The target was an acyl carrier protein from Rhodospirillales, or possibly one domain of it. Its binding site centred on the end of a helix and the loop that follows, and the binder was an antibody Fv.

Target sequence: MLPLQDIRTGVVTALARTTDAPETGVNLSGTLDQLGVDSLAFLRLKLILEKTFGVGLPDDFGDRLATGNDVVACVADALKSPVL

Starting design: VH: EVQLQESGPSLVKPSQTLSLTCSVTGDSITGDVWSWIRKFPGNKLEYMGYITLVGITVYHPSLKSRISITRDTSKNQYYLQLNSVTTEDTATYYCASGPTLVWGAGTTVTVSS VL: DIVLTQSPATLSVTPGDSVSLSCRASQSVESRLHWYQQKSHESPRLLIKYASTLESGIPSRFSGSGSGTDFTLSINSVETEDFGMYFCQQSYYALRTFGGGTKLEIK

A model of the two together, with the target as the first chain:
Amino acid sequence: MLPLQDIRTGVVTALARTTDAPETGVNLSGTLDQLGVDSLAFLRLKLILEKTFGVGLPDDFGDRLATGNDVVACVADALKSPVL
Amino acid sequence: EVQLQESGPSLVKPSQTLSLTCSVTGDSITGDVWSWIRKFPGNKLEYMGYITLVGITVYHPSLKSRISITRDTSKNQYYLQLNSVTTEDTATYYCASGPTLVWGAGTTVTVSS
Amino acid sequence: DIVLTQSPATLSVTPGDSVSLSCRASQSVESRLHWYQQKSHESPRLLIKYASTLESGIPSRFSGSGSGTDFTLSINSVETEDFGMYFCQQSYYALRTFGGGTKLEIK
């Protein structure tokens, strides 16, 4: 299982790629709106996260996400798959 | 359009290391997931492993002690290394891109003394 | 490991018949189930992605359905060029897996 810091780093990379922003400007405490992630960008974010971590994210991914840290928590939960 | 081409030896002796290269054109390897897959005699496919767009590797558990997948982003290439091969490693090896696979042409590797 | 069980192992048909190929997953893969065709001496090609999305350039006689654990590839009016191997593959779990394949052959 990936360490939490590696998950954070991957999510920062994914958010930066989704929004065409530098990684240094990504604040995980910010809301998805503050990070530049609207509804269309969110679909792109989900795909990039799946490519970043190699796992599928559940179809209800995003239903309860408010901040970048919520994204980290959801990815961490997805990586706890018993088949891994 | 992404194109993938495998290169490496067609014959490897038992106990040696199999090394293959996948050369990628038409896209950057930093933007996708890059896989190695093999097809055994008898038409069975095995997903050997992959490297993600941030360099995370995932390997099939039966291969984990002897497989390595690496990449060189400056050459737009990624590599398979499979140590301590036996005749059971005789297969056609494919590189492939993406979560929905685009396949290379494949290279047949025979492990024989 | 997520096991994908394809059935039947072999399906013998006459051109013009319509057929369905089954892929069953040991755990839910939601919609991350993809179908490939491989003819002799060729690389596999993607037919259906994400359970039901037809890949660009693939004839419309191919279709996919299902979600969760039960998936079907359908070929409406099989053509002679359709004979070969068919594989399902899941990309939901980190340890990606293929089904054992279905051979579609001429009766």
């Amino acid at each position: 299982m990936l360490p939490l810091q590696d998950i954070r780093t991957g999510v920062v990379t994914a958010l930066a790629r989704t929004t065409d922003a530098p990684e240094t400007g990504v604040n995980l405490s910010g809301t998805l709106d503050q990070l530049g992630v609207d509804s269309l960008a969110f679909l792109r974010l989900k795909l990039i996260l799946e490519k970043t971590f190699g796992v599928g994210l559940p179809d209800d991914f995003g239903d309860r996400l408010a901040t970048g840290n919520d994204v980290v928590a959801c990815v961490a939960d997805a990586l706890k798959s018993p088949v891994l | 359009e992404v194109q993938l081409q495998e290169s490496g030896p067609s014959l490897v002796k038992p106990s040696q290391t199999l090394s293959l290269t996948c050369s990628v054109t038409g896209d950057s390897i930093t933007g996708d997931v890059w896989s190695w897959i093999r097809k055994f005699p008898g038409n069975k496919l095995e997903y050997m492993g992959y490297i993600t767009l941030v360099g995370i590797t995932v390997y099939h558990p039966s291969l984990k002690s002897r497989i390595s997948i690496t990449r060189d982003t400056s050459k737009n290439q990624y590599y398979l290394q499979l140590n301590s091969v036996t005749t059971e490693d005789t297969a056609t090896y494919y590189c492939a891109s993406g979560p929905t696979l685009v396949w290379g042409a494949g290279t047949t590797v025979t492990v024989s003394s | 490991d997520i096991v994908l069980t394809q059935s039947p192992a072999t399906l013998s048909v006459t051109p013009g018949d319509s057929v369905s190929l089954s892929c069953r997953a040991s755990q839910s893969v939601e919609s991350r189930l993809h179908w490939y065709q491989q003819k002799s001496h060729e690389s596999p090609r993607l037919l259906i992605k994400y359970a039901s999305t037809l890949e660009s350039g693939i004839p419309s006689r191919f279709s996919g359905s299902g979600s969760g654990t039960d998936f079907t590839l359908s070929i409406n009016s099989v053509e002679t060029e359709d004979f070969g191997m068919y594989f399902c593959q899941q990309s939901y779990y980190a340890l990606r897996t293929f089904g054992g394949g279905t051979k579609l052959e001429i009766k």

Residues are numbered sequentially along each chain, not by an antibody convention. All structures and effects were computed, by comparing predicted interfaces, rather than measured.

At the start, the heavy chain lay against target K51 through G54 and reached L2, T13 and R17. The light chain met target E50 and the loop from G54 to D59.

Trial 1 made the change heavy-chain L53→M, and predicted binding fell sharply. The leucine, in CDR-H2, had rested against target R17, K51 and T52. Methionine is also hydrophobic, though longer and more flexible, but the variant could not be placed reliably, so no contact explained the loss.

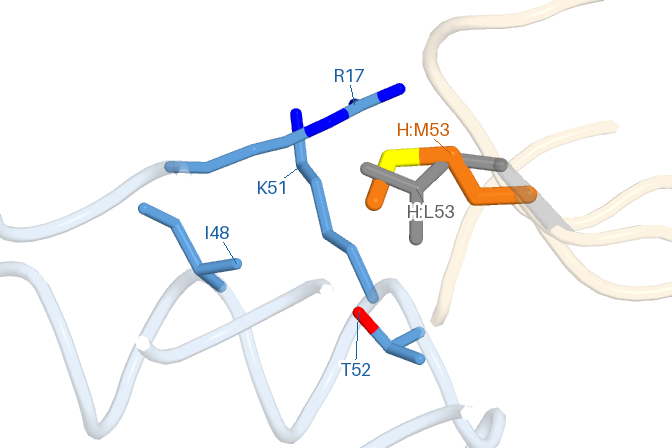
Heavy-chain L53→M beside target R17, I48, K51 and T52, with the old side chain gray, the new one orange and target residues blue. Only one of the repeated predictions is pictured each time, with dashes for its possible hydrogen bonds; the discussion ignores those that don't recur across predictions.

In trial 2, light-chain S91→A, Y93→H and L95→I, placed together in the starting design, shifted predicted binding very unfavorably. These CDR-L3 residues had only grazed the target: S91 at V55 and G56, Y93 at G54 and S81, and L95 at V83 and L84. The variant's pose was uncertain, and no single change could be blamed.

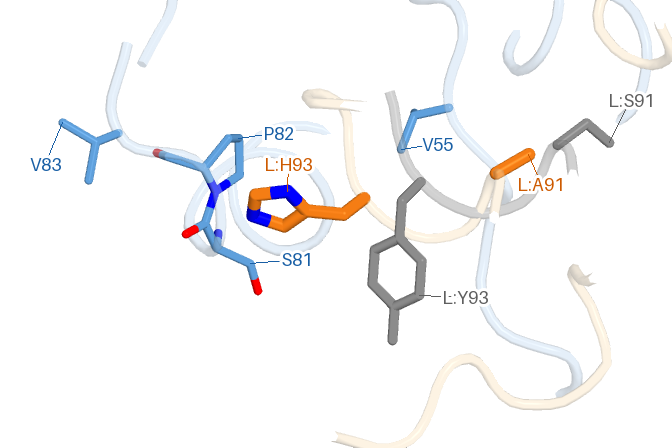
Light-chain Y93→H and S91→A with target V55, S81, P82 and V83.

Trial 3 tested light-chain R32→Y, and predicted binding improved. The CDR-L1 arginine had formed salt bridges with target E50 and D59, but sat near the positive charge of target K46. Tyrosine kept a hydrogen bond to the target's L57 backbone, hydrogen-bonded to E50 and lay against E50 and G56, while light-chain E30 stopped packing against D59. A neutral ring with a polar tip probably suited this patch of mixed charges better. The change was carried forward.

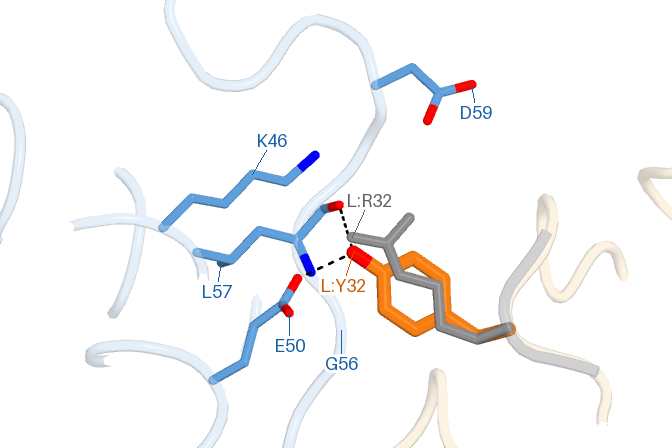
Light-chain R32→Y among target K46, E50, G56, L57 and D59.

Following heavy-chain I29→V with light-chain E55→D and Y92→R in trial 4, the modelled complex was more stable. The first two positions had no lasting target contact before or after. In CDR-L3, R92 kept the tyrosine's packing and backbone pairing with target G56, and added a hydrogen bond to that backbone and a salt bridge with target D77.

The pose also shifted. Heavy-chain Y50 gained a hold on target F53, and light-chain Y93 settled against target A78, while heavy-chain T30 and L53 loosened from target R17 and heavy-chain D32 lost a salt bridge with target K51. The arginine was a plausible contributor but was never tested alone. All three changes were kept, giving a new best design so far.

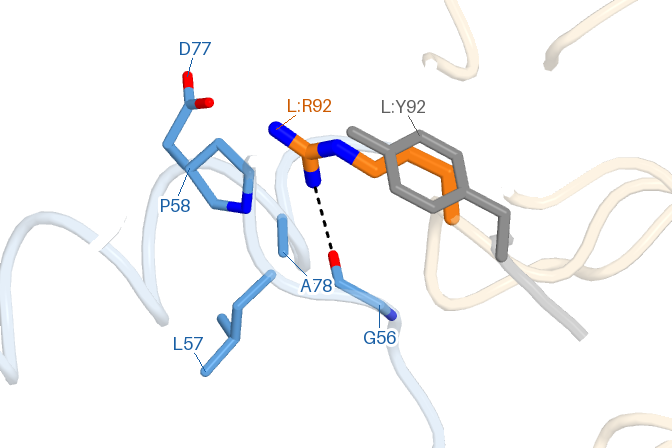
Light-chain Y92→R with target G56, L57, P58, D77 and A78.

Introducing light-chain E30→V in trial 5 decreased predicted affinity. Valine kept the CDR-L1 glutamate's packing against target P58 and removed a negative charge near target D59, but the hydrogen bond to the D59 backbone disappeared. That bond may have been worth more than relief from the repulsion.

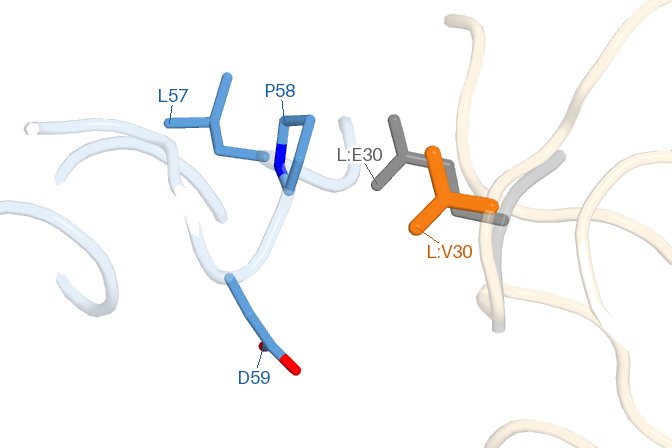
Light-chain E30→V beside target L57, P58 and D59.

For heavy-chain L53→D in trial 6, the predicted change in binding was negligible. In the shifted pose, leucine only brushed target R17 and K51, and aspartate formed no lasting contact with either, despite their opposite charge. The position seemed to contribute little by then, and leucine stayed.

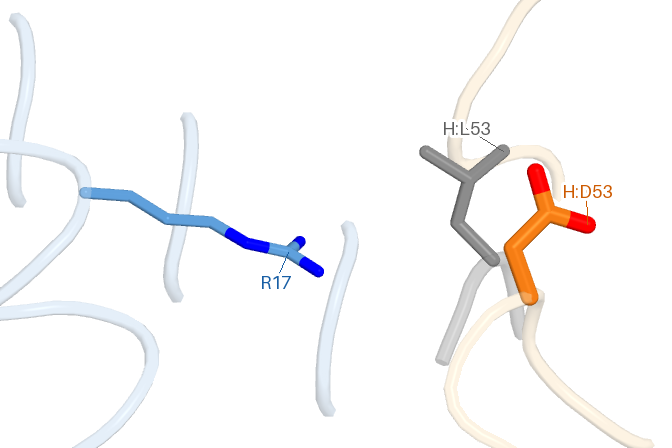
Heavy-chain L53→D near target R17.

In trial 7, heavy-chain V33→E moved predicted binding in an unfavorable direction. The CDR-H1 valine had sat against target G54, which glutamate scarcely reached. Heavy-chain Y50 also lost its packing against target F53, although light-chain Y32 gained a hydrogen bond to target K46. Glycine offers a charged group no side-chain partner, so a compact nonpolar residue probably fitted better.

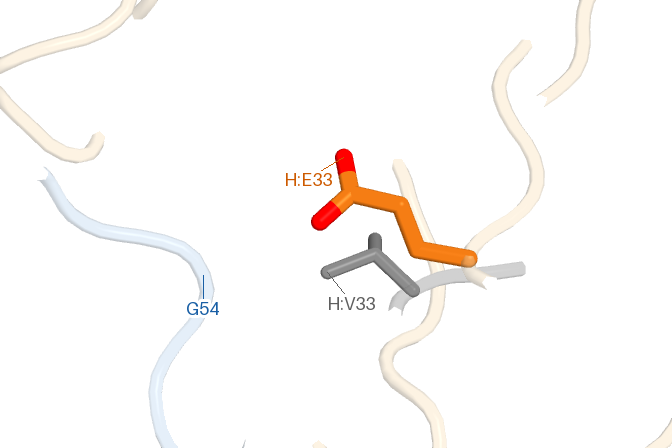
Heavy-chain V33→E next to target G54.

Trial 8 tested heavy-chain G31→S, and predicted binding was about unchanged relative to the best design so far. This CDR-H1 position went from no persistent contact to a faint touch on target K51, while light-chain R92 stopped packing against target G56. A small side chain seemed tolerable at this edge, but it was not adopted.

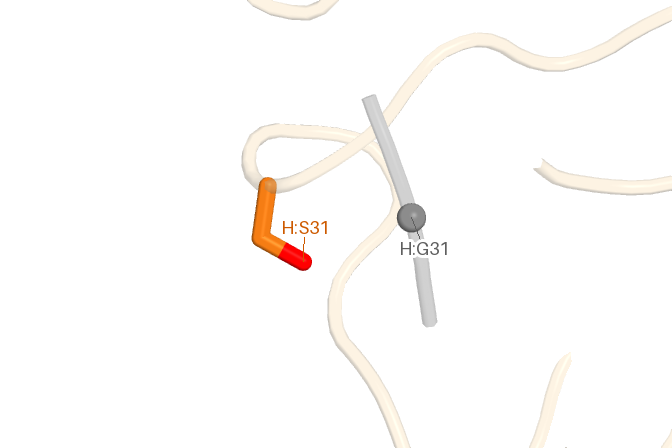
Heavy-chain G31→S, with the old binder laid onto the new pose and no target residue close enough to draw.

After light-chain Y93→Q in trial 9, the modelled complex was less stable. The tyrosine had leaned on target A78, whereas glutamine only skimmed target G54 and V55. Light-chain R92 lost its salt bridge with target D77, and heavy-chain Y50 released target F53. Heavy-chain L53 and V54 regained contacts around target R17 and T13, resembling the earlier pose. The ring may therefore have helped hold the shifted arrangement.

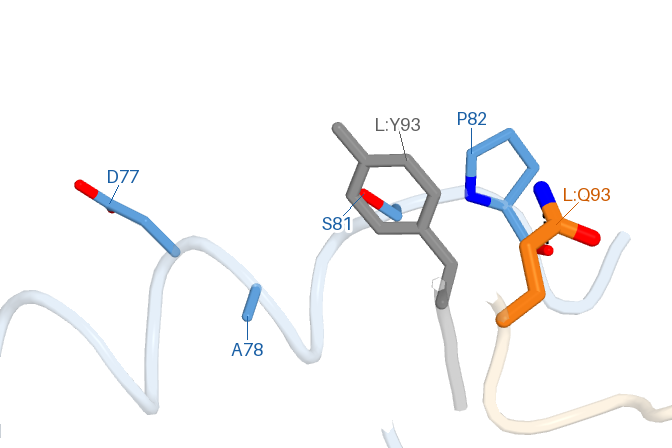
Light-chain Y93→Q with target D77, A78, S81 and P82.

Introducing heavy-chain D32→W in trial 10 greatly decreased predicted affinity. The CDR-H1 aspartate had made only slight contact with target K51, and tryptophan packed against it, so the contacts did not explain the drop. Losing a negative charge near the lysine, or forcing a bulky ring into the loop, might have been responsible.

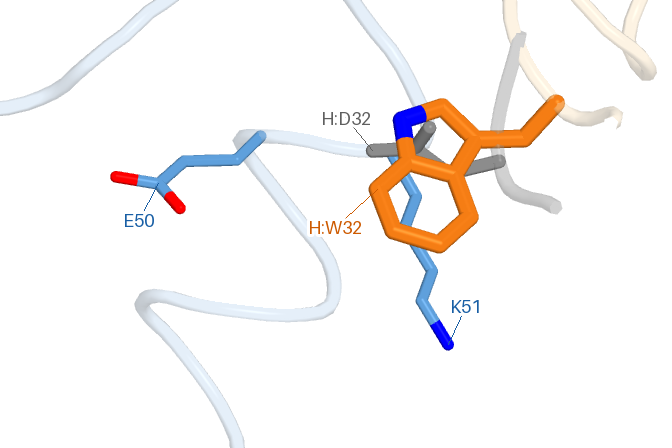
Heavy-chain D32→W beside target E50 and K51.

With heavy-chain Y50→Q in trial 11, predicted binding went down. The CDR-H2 tyrosine had packed against target F53 and G54 and hydrogen-bonded to both backbones. Glutamine kept only the bond to G54. Light-chain R92 lost target D77 and light-chain Y93 lost target A78, while the heavy chain returned toward target R17. A polar group alone apparently could not replace a ring that also supplied packing.

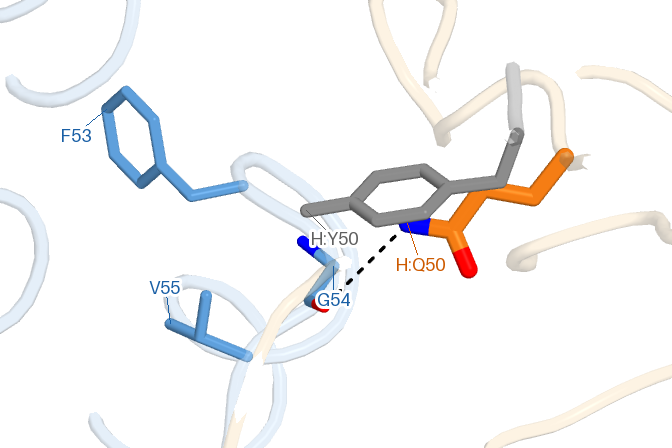
Heavy-chain Y50→Q with target F53, G54 and V55.

In trial 12, heavy-chain I56→T and V58→T with light-chain R96→I, placed in the best design so far, shifted predicted binding strongly for the worse. Heavy-chain I56 had rested on target L2 and F53, heavy-chain V58 had no regular contact, and light-chain R96 had hydrogen-bonded to the target's G54 backbone. Threonine offers less nonpolar surface, and isoleucine's side chain cannot donate a hydrogen bond. Either could have mattered, but the changes came together and no dependable pose emerged.

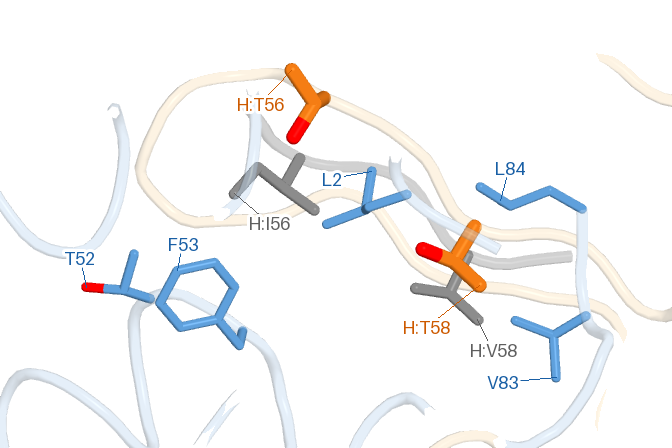
Heavy-chain I56→T and V58→T, laid onto the earlier design's pose, with target L2, T52, F53, V83 and L84.

Trial 13 tested light-chain Y32→I, and predicted binding weakened. Isoleucine packed along target G56, L57 and P58, but lacked the tyrosine's hydrogen bonds to E50 and the L57 backbone. Light-chain R92 also lost its hold on target G56. New heavy-chain contacts with target R17, E50 and K51 did not compensate, suggesting that a purely nonpolar side chain served this position poorly.

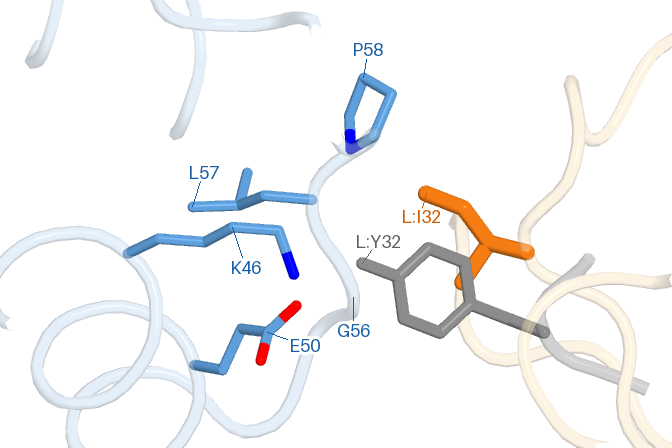
Light-chain Y32→I among target K46, E50, G56, L57 and P58.

Following heavy-chain L53→P with light-chain Y32→N and R96→K in trial 14, the modelled complex was about equally stable. The proline packed against target K51, and the lysine preserved the hydrogen bond to the target's G54 backbone. The asparagine lost the tyrosine's bonds and only grazed target G56 and L57. Light-chain S31 gained a hydrogen bond to target D59 as light-chain E30 lost its own, and heavy-chain G31 bonded to target K51. Gains may have offset losses, so no change could be called harmless alone, and none was kept.

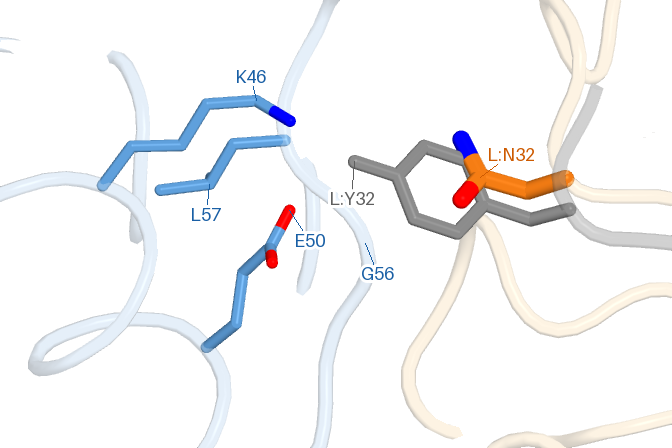
Light-chain Y32→N with target K46, E50, G56 and L57.

Introducing heavy-chain I56→E in trial 15 lowered predicted affinity by a large margin. The CDR-H2 isoleucine had covered target L2 and F53. Glutamate still touched L2, but left F53 and brought its negative charge close to target D6. Heavy-chain Y50 lost its packing on F53 as well. Lost hydrophobic contact and charge repulsion probably acted together.

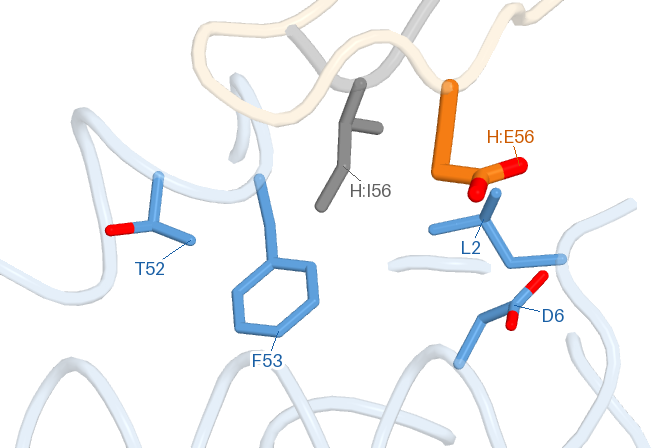
Heavy-chain I56→E among target L2, D6, T52 and F53.

The best design overall came from trial 4. It carried heavy-chain I29→V and light-chain R32→Y, E55→D and Y92→R, and was predicted to bind far better than the start, with a confidently modelled interface.

Final design: VH: EVQLQESGPSLVKPSQTLSLTCSVTGDSVTGDVWSWIRKFPGNKLEYMGYITLVGITVYHPSLKSRISITRDTSKNQYYLQLNSVTTEDTATYYCASGPTLVWGAGTTVTVSS VL: DIVLTQSPATLSVTPGDSVSLSCRASQSVESYLHWYQQKSHESPRLLIKYASTLDSGIPSRFSGSGSGTDFTLSINSVETEDFGMYFCQQSRYALRTFGGGTKLEIK

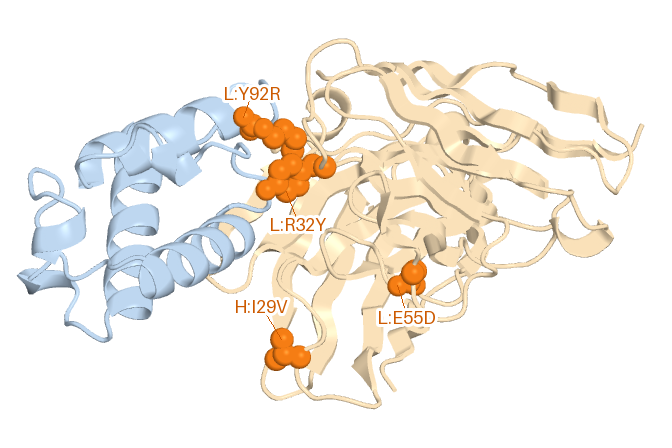
The whole final complex, with the target pale blue, the binder pale orange and the side chains that differ from the start as orange spheres.

Against this target, the predictions favored hydrogen bonds to the exposed backbone from T52 to D59, supported by close packing. On the heavy chain, that meant an aromatic ring with a polar tip at Y50, a compact nonpolar V33 against target G54, and a hydrophobic I56 over target L2 and F53. Heavy-chain T52 and V54 met target T52.

On the light chain, the predictions favored a hydrogen-bonding E30 by target D59 and a neutral, polar-tipped Y32 between target E50 and L57. The best design also paired the backbones of S91 and R92 with target G56, placed R92's positive charge by target D77, and set Y93 and A94 against target A78 and L79. A long hydrogen-bond donor at light-chain position 96 reached target G54.

The predictions argued against glutamate at heavy-chain positions 33 and 56, tryptophan at heavy-chain position 32, glutamine in place of heavy-chain Y50 or light-chain Y93, and branched nonpolar residues at light-chain positions 30 and 32. They also disfavored methionine at heavy-chain position 53 in the starting design, and variants that regained target R17 while loosening the CDR-L3 contacts.